The starting design is a nanobody that sits with all three CDRs against a DUF3757 domain-containing protein from Trinickia, covering several loops and a neighbouring strand and helix.

Target sequence: MPNLNRYVRAVSLLCVIAVGHAEATTLTGIFSGQGRPCWGRLRLTSKTIEWTTPYSACKATAYDVVEQDLKSKAPIASYRLKQRNSACRFPYISVKFDPAYPDYWQLVGYASKKAFEQRKEDGPEQQDQRLECSARKLE

Starting nanobody: EVKLVESGGGLVQPGGSLRLSCAASGSTSSINLMGWYRQTPGKQRDLVADIATASSISYGDSVKGRFTISRDNTKNTVYLQMNSLKPEDTAVYYCYGETWRAVEYWGQGTQVTVSS

Folding the sequences together gives this model.
């Protein structure tokens, strides 16, 4: 029975490992903002990010991934926009999920690199340097 | 919960000025946007001005160039400076707040009357 047990264990391990490796390496989707300052859409592909709100229009552009944890209970990814048009207020954008609010994602636009670096601080000055949006993921 | 309290309303002659204040208290760190709406009897509330960040400001068409919205980050207070007031600016002015989760809060309103 040792060869049969090794075959069954090896096949099961390989199937589990293969399924695990086929999963989440890139976040993509269309996110629809909720509330007046956030009406509009964020479109995220493997190559580009585009985000329109009533106050900012970031045309599709390439990005660098500057923060990513897609495997936790609270996935997060943060992007630096490579080519920003003049109507785009946000050189840095984060896309987050909070499992306490499972119907929504959080989109955050940071007005500067400094605002992004201070993103874990939550005082009045930091809040004034960013736009936070609740959004539904459409795709 | 957020509470909004307006002040600074009153009676003023045409061409005069008023400054409205709205102080927010409670869970103010969640507030994404503050602003002002106004209402005359029998009409819907109309946007006067709002401010989401220091650089994200909107005005109603009829008040552009005459009214200025501003925000004090340390006091959780929004201000509306109203200059060159006209009789048609007569209304109840409501402070408005919206959280980043799109939850709306309203003040009780303050009367502004522009009359000879």
């Amino acid at each position: 029975m040792p060869n049969l047990n090794r075959y069954v264990r090896a096949v099961s391990l390989l199937c589990v490992i293969a399924v695990g490796h086929a999963e989440a390496t890139t976040l993509t989707g269309i996110f629809s903002g909720q509330g007046r300052p956030c009406w509009g859409r964020l479109r995220l592909t493997s190559k580009t990010i585009e985000w329109t709100t009533p106050y900012s229009a970031c045309k599709a552009t390439a990005y660098d991934v500057v923060e990513q944890d897609l495997k936790s209970k609270a996935p997060i990814a943060s992007y630096r926009l490579k080519q920003r048009n003049s109507a785009c207020r946000f050189p840095y954008i984060s896309v987050k999920f909070d499992p306490a609010y499972p119907d929504y994602w959080q989109l955050v636009g940071y007005a500067s690199k400094k605002a992004f670096e201070q993103r874990k601080e939550d005082g009045p000055e930091q809040q004034d340097q960013r736009l936070e949006c609740s959004a539904r993921k459409l795709e | 919960e957020v509470k909004l309290v307006e002040s600074g309303g009153g009676l003023v002659q045409p061409g005069g000025s008023l400054r409205l204040s709205c102080a927010a208290s409670g869970s103010t760190s969640s507030i994404n946007l503050m602003g002002w709406y106004r209402q005359t009897p029998g009409k819907q509330r109309d946007l006067v001005a709002d401010i989401a960040t220091a650089s994200s400001i909107s005005y109603g068409d009829s008040v552009k160039g005459r009214f200025t919205i501003s925000r004090d980050n340390t006091k959780n207070t929004v201000y509306l400076q109203m200059n060159s007031l006209k009789p048609e600016d007569t209304a109840v002015y409501y402070c408005y707040g919206e959280t980043w989760r799109a939850v709306e809060y309203w003040g009780q309103g303050t009367q502004v009357t522009v009359s000879s």

Numbering runs sequentially along each chain. In CDR1, Asn32 hydrogen-bonds to the backbone of target Glu132, and Leu33 rests on target Pro37. In CDR2, Asp50 forms a salt bridge with target Arg36, while Ser56 lies against target Tyr55. In CDR3, Glu98 meets target Gly35 and Arg36, and Trp100 covers the target strand from Glu132 to Ser134. All structures and binding changes here are computed, not measured.

## Variant 1: position 56

Tyrosine goes in place of Ser56, which touches target Tyr55 and hydrogen-bonds to target Arg89. The predicted interface is about as good as that of the starting design, which remains the template for further replacements. The ring contacts both target residues, and binder Ala52 now meets Tyr55 too. The added packing may simply offset the lost hydrogen bond.

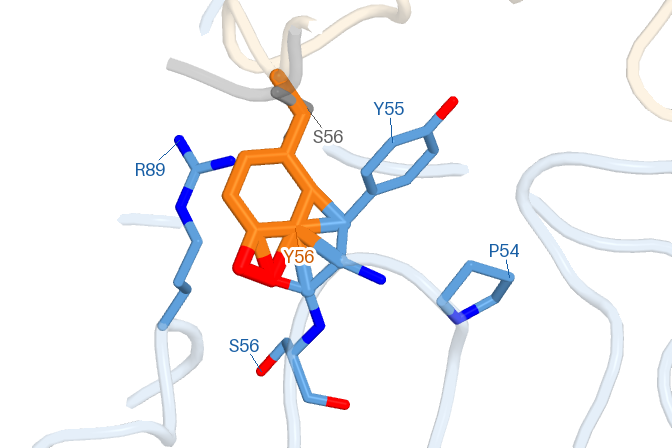
Tyrosine (orange) in place of binder Ser56 (gray), with target Pro54, Tyr55 and Arg89 in blue. These views use one predicted model apiece and draw its polar contacts as dashes; the text follows the consensus of the predictions, so the two can differ.

## Variant 2: positions 32 and 56

Arginine goes in place of Asn32, the partner of target Glu132, and phenylalanine in place of Ser56, beside target Tyr55 and Arg89. According to the prediction, the pair makes the binder better at holding the target, and this becomes the template.

Arg32 keeps the backbone bond, adds another to target Gln34 and leans on target Pro37. Phe56 nestles among target Tyr55, Arg89, Phe90, Arg130 and Leu131. Binder Thr53 and Ser55 gain bonds to the backbone of target Asp128, while binder Asn73 and Trp100 lose contacts. Burying the nonpolar ring plausibly helps, though neither replacement can be credited alone.

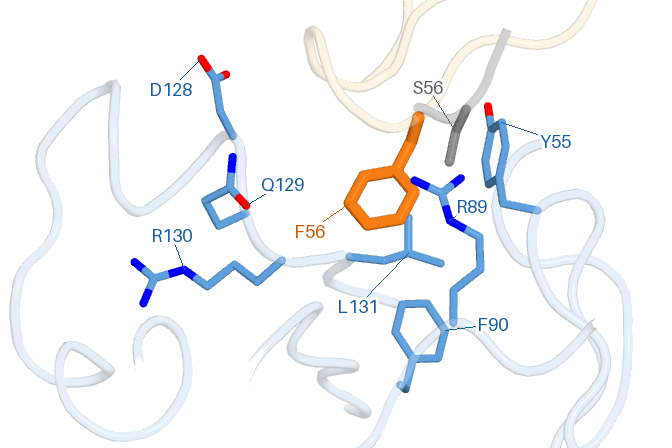
Phenylalanine in place of Ser56, with target Tyr55, Arg89, Phe90, Arg130 and Leu131.

## Variant 3: position 33

Isoleucine goes in place of Leu33, which rests on target Pro37. Under this replacement, the modelled interface becomes far weaker, so leucine stays. Ile33 still touches the proline, but binder Arg32 loses target Gln34 and Pro37, and binder Tyr96 loses its bond to target Arg36. Branching nearer the backbone may disturb the surrounding fit.

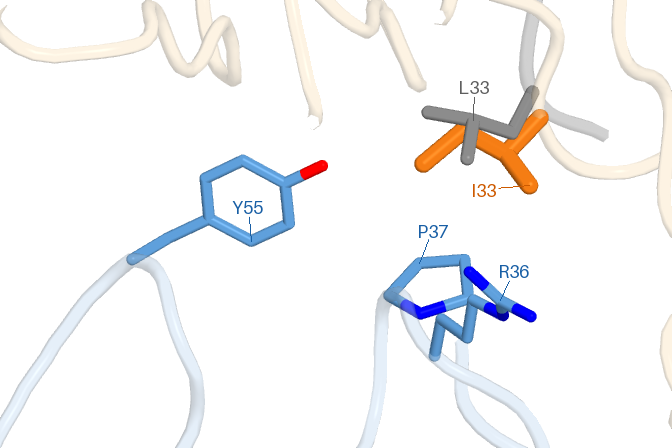
Isoleucine in place of Leu33, with target Arg36, Pro37 and Tyr55.

## Variant 4: position 58

Alanine goes in place of Ser58, a CDR2 residue that only grazes target Pro54 and Tyr55. Once it is in the sequence, predicted affinity is higher, and Ala58 joins the template. Its methyl group lies against target Tyr55, probably suiting the ring better than a hydroxyl does. The gain comes despite binder Arg32 losing its bond to target Gln34.

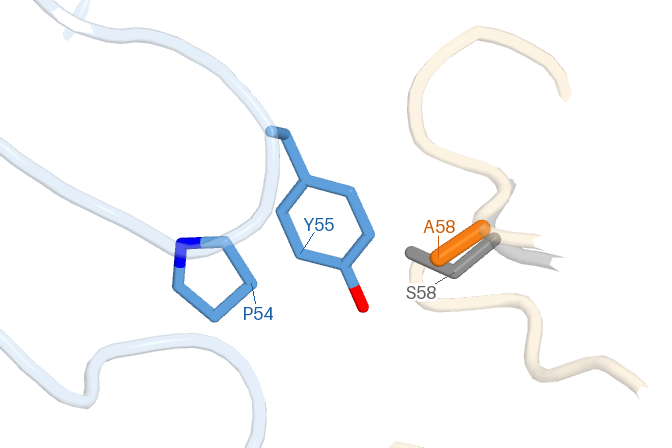
Alanine in place of Ser58, with target Pro54 and Tyr55.

## Variant 5: positions 32 and 54

Lysine goes in place of Arg32, which contacts target Pro37 and Glu132, and serine in place of Ala54, at the edge of target Asp128. The computed interface is worse than the template's, and neither is kept. Lys32 preserves both contacts, while binder Ser54 and Ser55 gain hydrogen bonds to Asp128, so the contacts do not explain the decline.

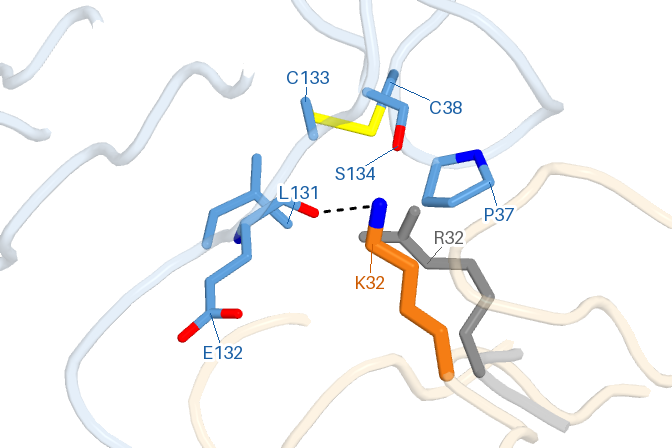
Lysine in place of Arg32, with target Pro37 and Leu131 through Ser134.

## Variant 6: position 50

Phenylalanine goes in place of Asp50, which hydrogen-bonds to target Tyr55. The binder is predicted to be far worse at holding the target, so aspartate stays. No reliable bound arrangement emerges. A bulky ring cannot make that hydrogen bond and may crowd the site.

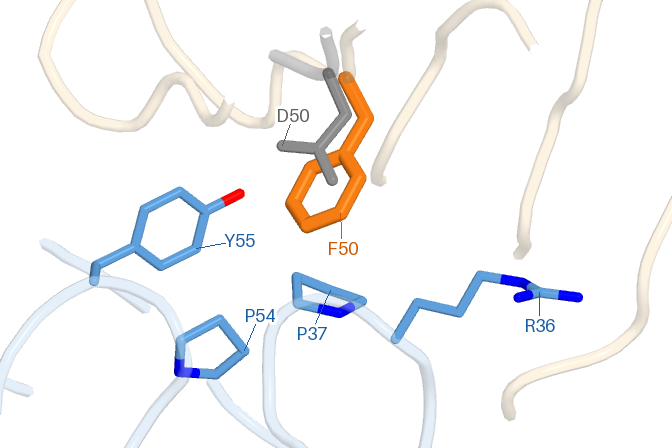
Phenylalanine in place of Asp50, with target Arg36, Pro37, Pro54 and Tyr55.

## Variant 7: positions 52 and 98

Glycine goes in place of Ala52, which touches target Tyr55, and serine in place of Glu98, which lies along target Gly35 and Arg36 and bonds to the latter's backbone. The interface is expected to become much weaker, and the template stands. The placement is too uncertain to read contacts from; shortening either side chain could remove support.

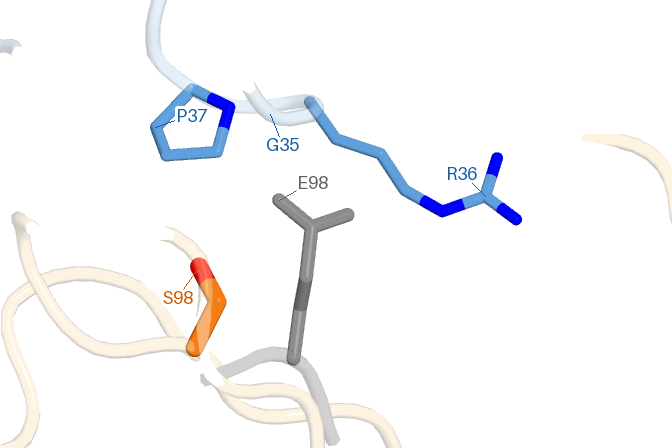
Serine in place of Glu98, with target Gly35, Arg36 and Pro37.

## Variant 8: positions 55 and 56

Alanine goes in place of Ser55, which hydrogen-bonds to target Arg89, Asp128 and Gln129, and leucine in place of Phe56, in the pocket between target Tyr55 and Leu131. With both present, computed affinity is far lower, and they are dropped. Ala55 retains only its backbone bond to Arg89, and Leu56 reaches only Tyr55 and Arg89. The missing hydroxyl, the reduced packing or both may outweigh the contacts gained elsewhere.

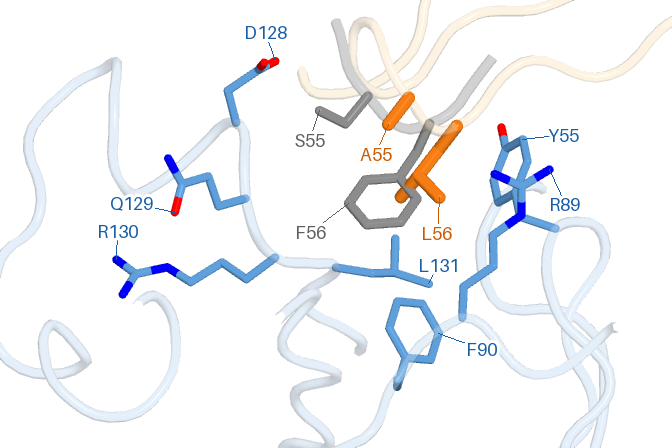
Alanine in place of Ser55 and leucine in place of Phe56, with target Tyr55, Arg89 and Asp128.

## Variant 9: position 52

Serine goes in place of Ala52, whose methyl group meets target Tyr55. The predicted interface is far worse than that of the template, which is retained. Ser52 hardly reaches the tyrosine, and binder Thr53 and Ser55 lose bonds to target Asp128 and Gln129, respectively. This spot appears to prefer a nonpolar side chain.

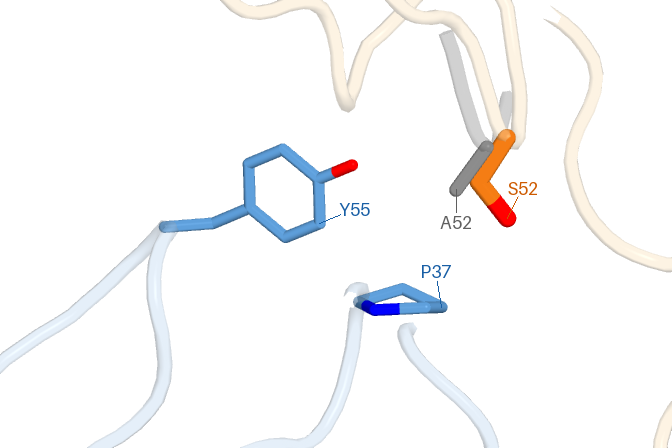
Serine in place of Ala52, with target Pro37 and Tyr55.

## Variant 10: positions 54 and 56

Tyrosine goes in place of Ala54, which skims target Asp128, and tryptophan in place of Phe56, in its pocket by target Phe90 and Leu131. According to the prediction, the binder holds the target much less well, so neither carries forward. Tyr54 remains peripheral, Trp56 misses target Gln129 and Leu131, and binder Thr53 loses Asp128. The larger ring may fit the pocket poorly, though Tyr54 could also contribute.

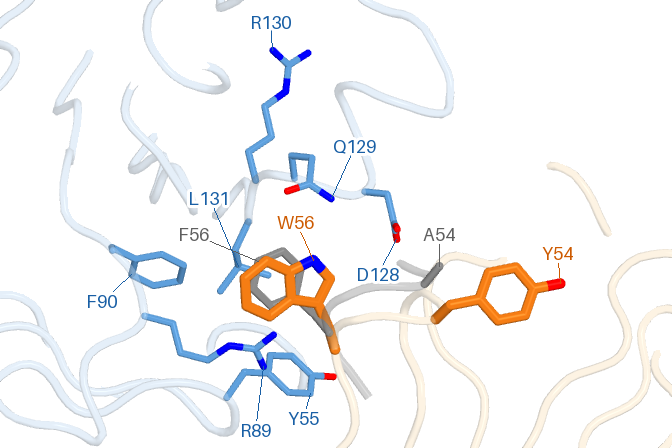
Tyrosine in place of Ala54 and tryptophan in place of Phe56, with target Phe90, Asp128 and Leu131.

## Variant 11: position 56

Proline goes in place of Phe56, which bridges target Tyr55, Arg89, Phe90 and Gln129 through Leu131. Under this replacement, the modelled interface becomes far weaker, and phenylalanine stays. The binder cannot be placed with confidence. Proline removes the aromatic ring and may also distort CDR2.

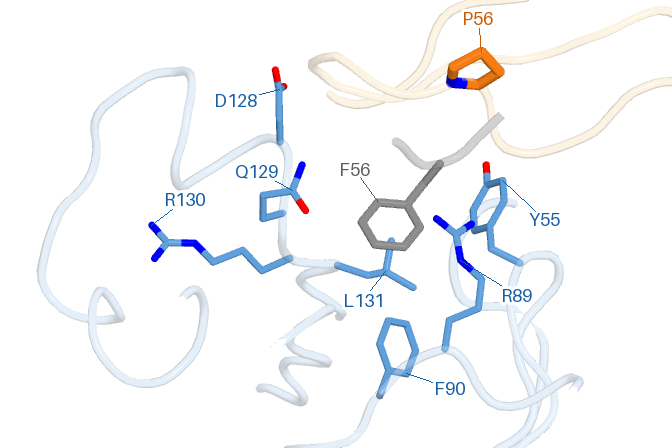
Proline in place of Phe56, laid onto the template's pose, with target Tyr55, Arg89, Phe90 and Leu131.

## Variant 12: positions 33 and 98

Glutamate goes in place of Leu33, on target Pro37, and aspartate in place of Glu98, along target Gly35 and Arg36. Once both are in, expected affinity is much lower, and the template is unchanged. There is no dependable structure to inspect. A charge beside the proline, or shorter reach from CDR3, could be responsible.

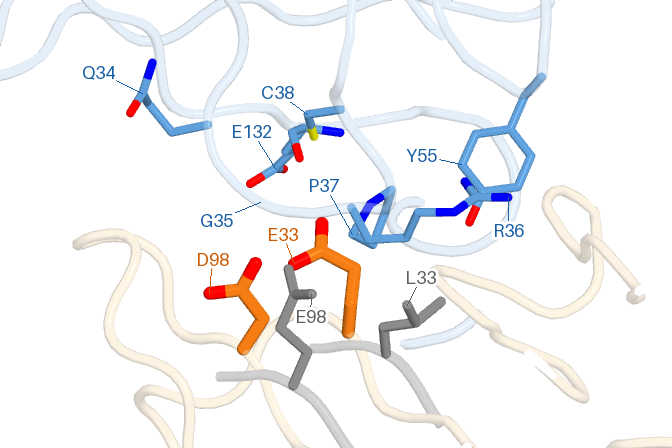
Glutamate in place of Leu33 and aspartate in place of Glu98, with target Gly35, Arg36 and Pro37.

## Variant 13: position 52

Leucine goes in place of Ala52, against target Tyr55. The computed interface is better than the template's, and leucine is carried forward. Leu52 spans target Pro37 and Tyr55, probably filling nonpolar space that alanine leaves open. Binder Thr53 and Ser55 rearrange their hydrogen bonds, forming new ones to target Asp128, while binder Trp100 loses contact with target Glu132.

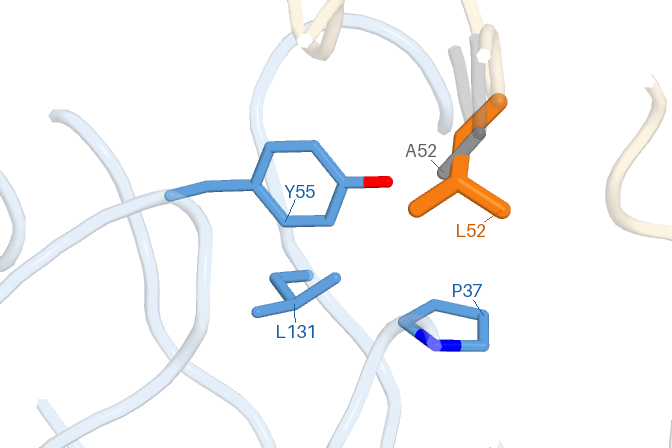
Leucine in place of Ala52, with target Pro37, Tyr55 and Leu131.

## Variant 14: positions 32 and 56

Asparagine goes in place of Arg32, bonded to target Glu132, and serine in place of Phe56, between target Tyr55 and Leu131. Restoring these starting residues is predicted to make the binder far worse at holding the target, so the template stands. Asn32 keeps the backbone bond and touches target Pro37, but Ser56 meets only Tyr55, and several bonds to target Asp128 vanish. The emptied pocket is the likelier cause, although the pair is not separated.

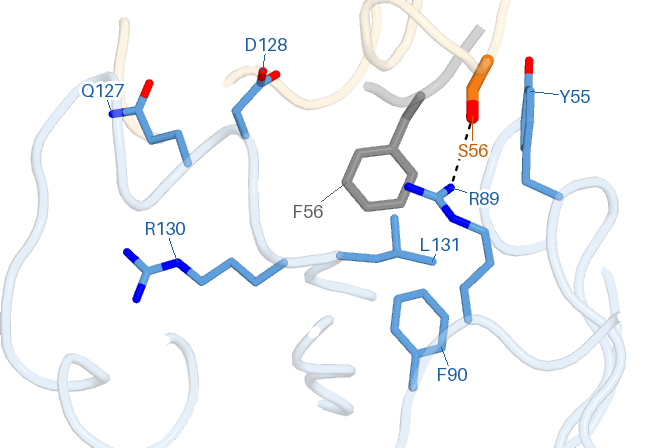
Serine in place of Phe56, with target Tyr55, Arg89, Phe90, Asp128 and Leu131.

## Variant 15: position 52

Tryptophan goes in place of Leu52, which spans target Pro37 and Tyr55. The predicted interface becomes much weaker, and leucine stays. Trp52 keeps Pro37 but trades Tyr55 for target Leu131 and Glu132, while binder Arg32 switches its bond from Glu132 to target Gln34. The ring is probably too large for this space.

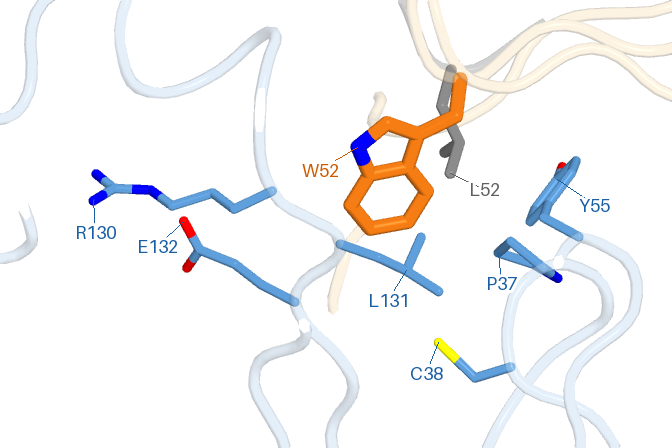
Tryptophan in place of Leu52, with target Pro37, Tyr55, Leu131 and Glu132.

## What the predictions favor

The best design is variant 13, with a confidently modelled interface and far better predicted binding than the start. It has arginine in place of Asn32, leucine in place of Ala52, phenylalanine in place of Ser56 and alanine in place of Ser58.

Final nanobody: EVKLVESGGGLVQPGGSLRLSCAASGSTSSIRLMGWYRQTPGKQRDLVADILTASFIAYGDSVKGRFTISRDNTKNTVYLQMNSLKPEDTAVYYCYGETWRAVEYWGQGTQVTVSS

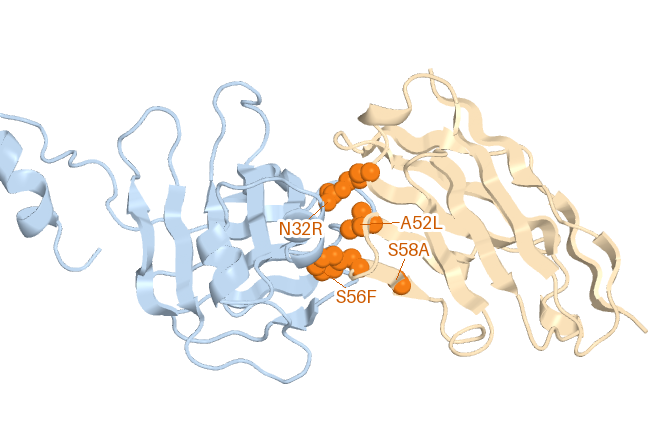
The final complex, with the target pale blue, the binder pale orange and the changed side chains as orange spheres.

The predictions favor a nonpolar CDR2 face around target Tyr55: leucine at binder position 52, alanine at 58, and phenylalanine at 56 reaching target Phe90 and Leu131. In CDR1, they favor Leu33 on target Pro37, along with Arg32, whose benefit is seen only together with Phe56.

Polar contacts surround this core. Binder Asp50 bonds to target Tyr55, binder Thr53 and Ser55 to target Asp128, and binder Tyr37, Tyr96, Glu98 and Glu104 gather around target Arg36, though of these only Asp50 is varied alone.

The predictions disfavor serine or tryptophan at binder position 52, isoleucine at 33, phenylalanine at 50 and proline at 56, as well as the paired replacements that shorten Glu98 or remove Phe56. Above all, they favor nonpolar side chains of matching size and shape; extra bulk or extra hydrogen bonds alone are not enough.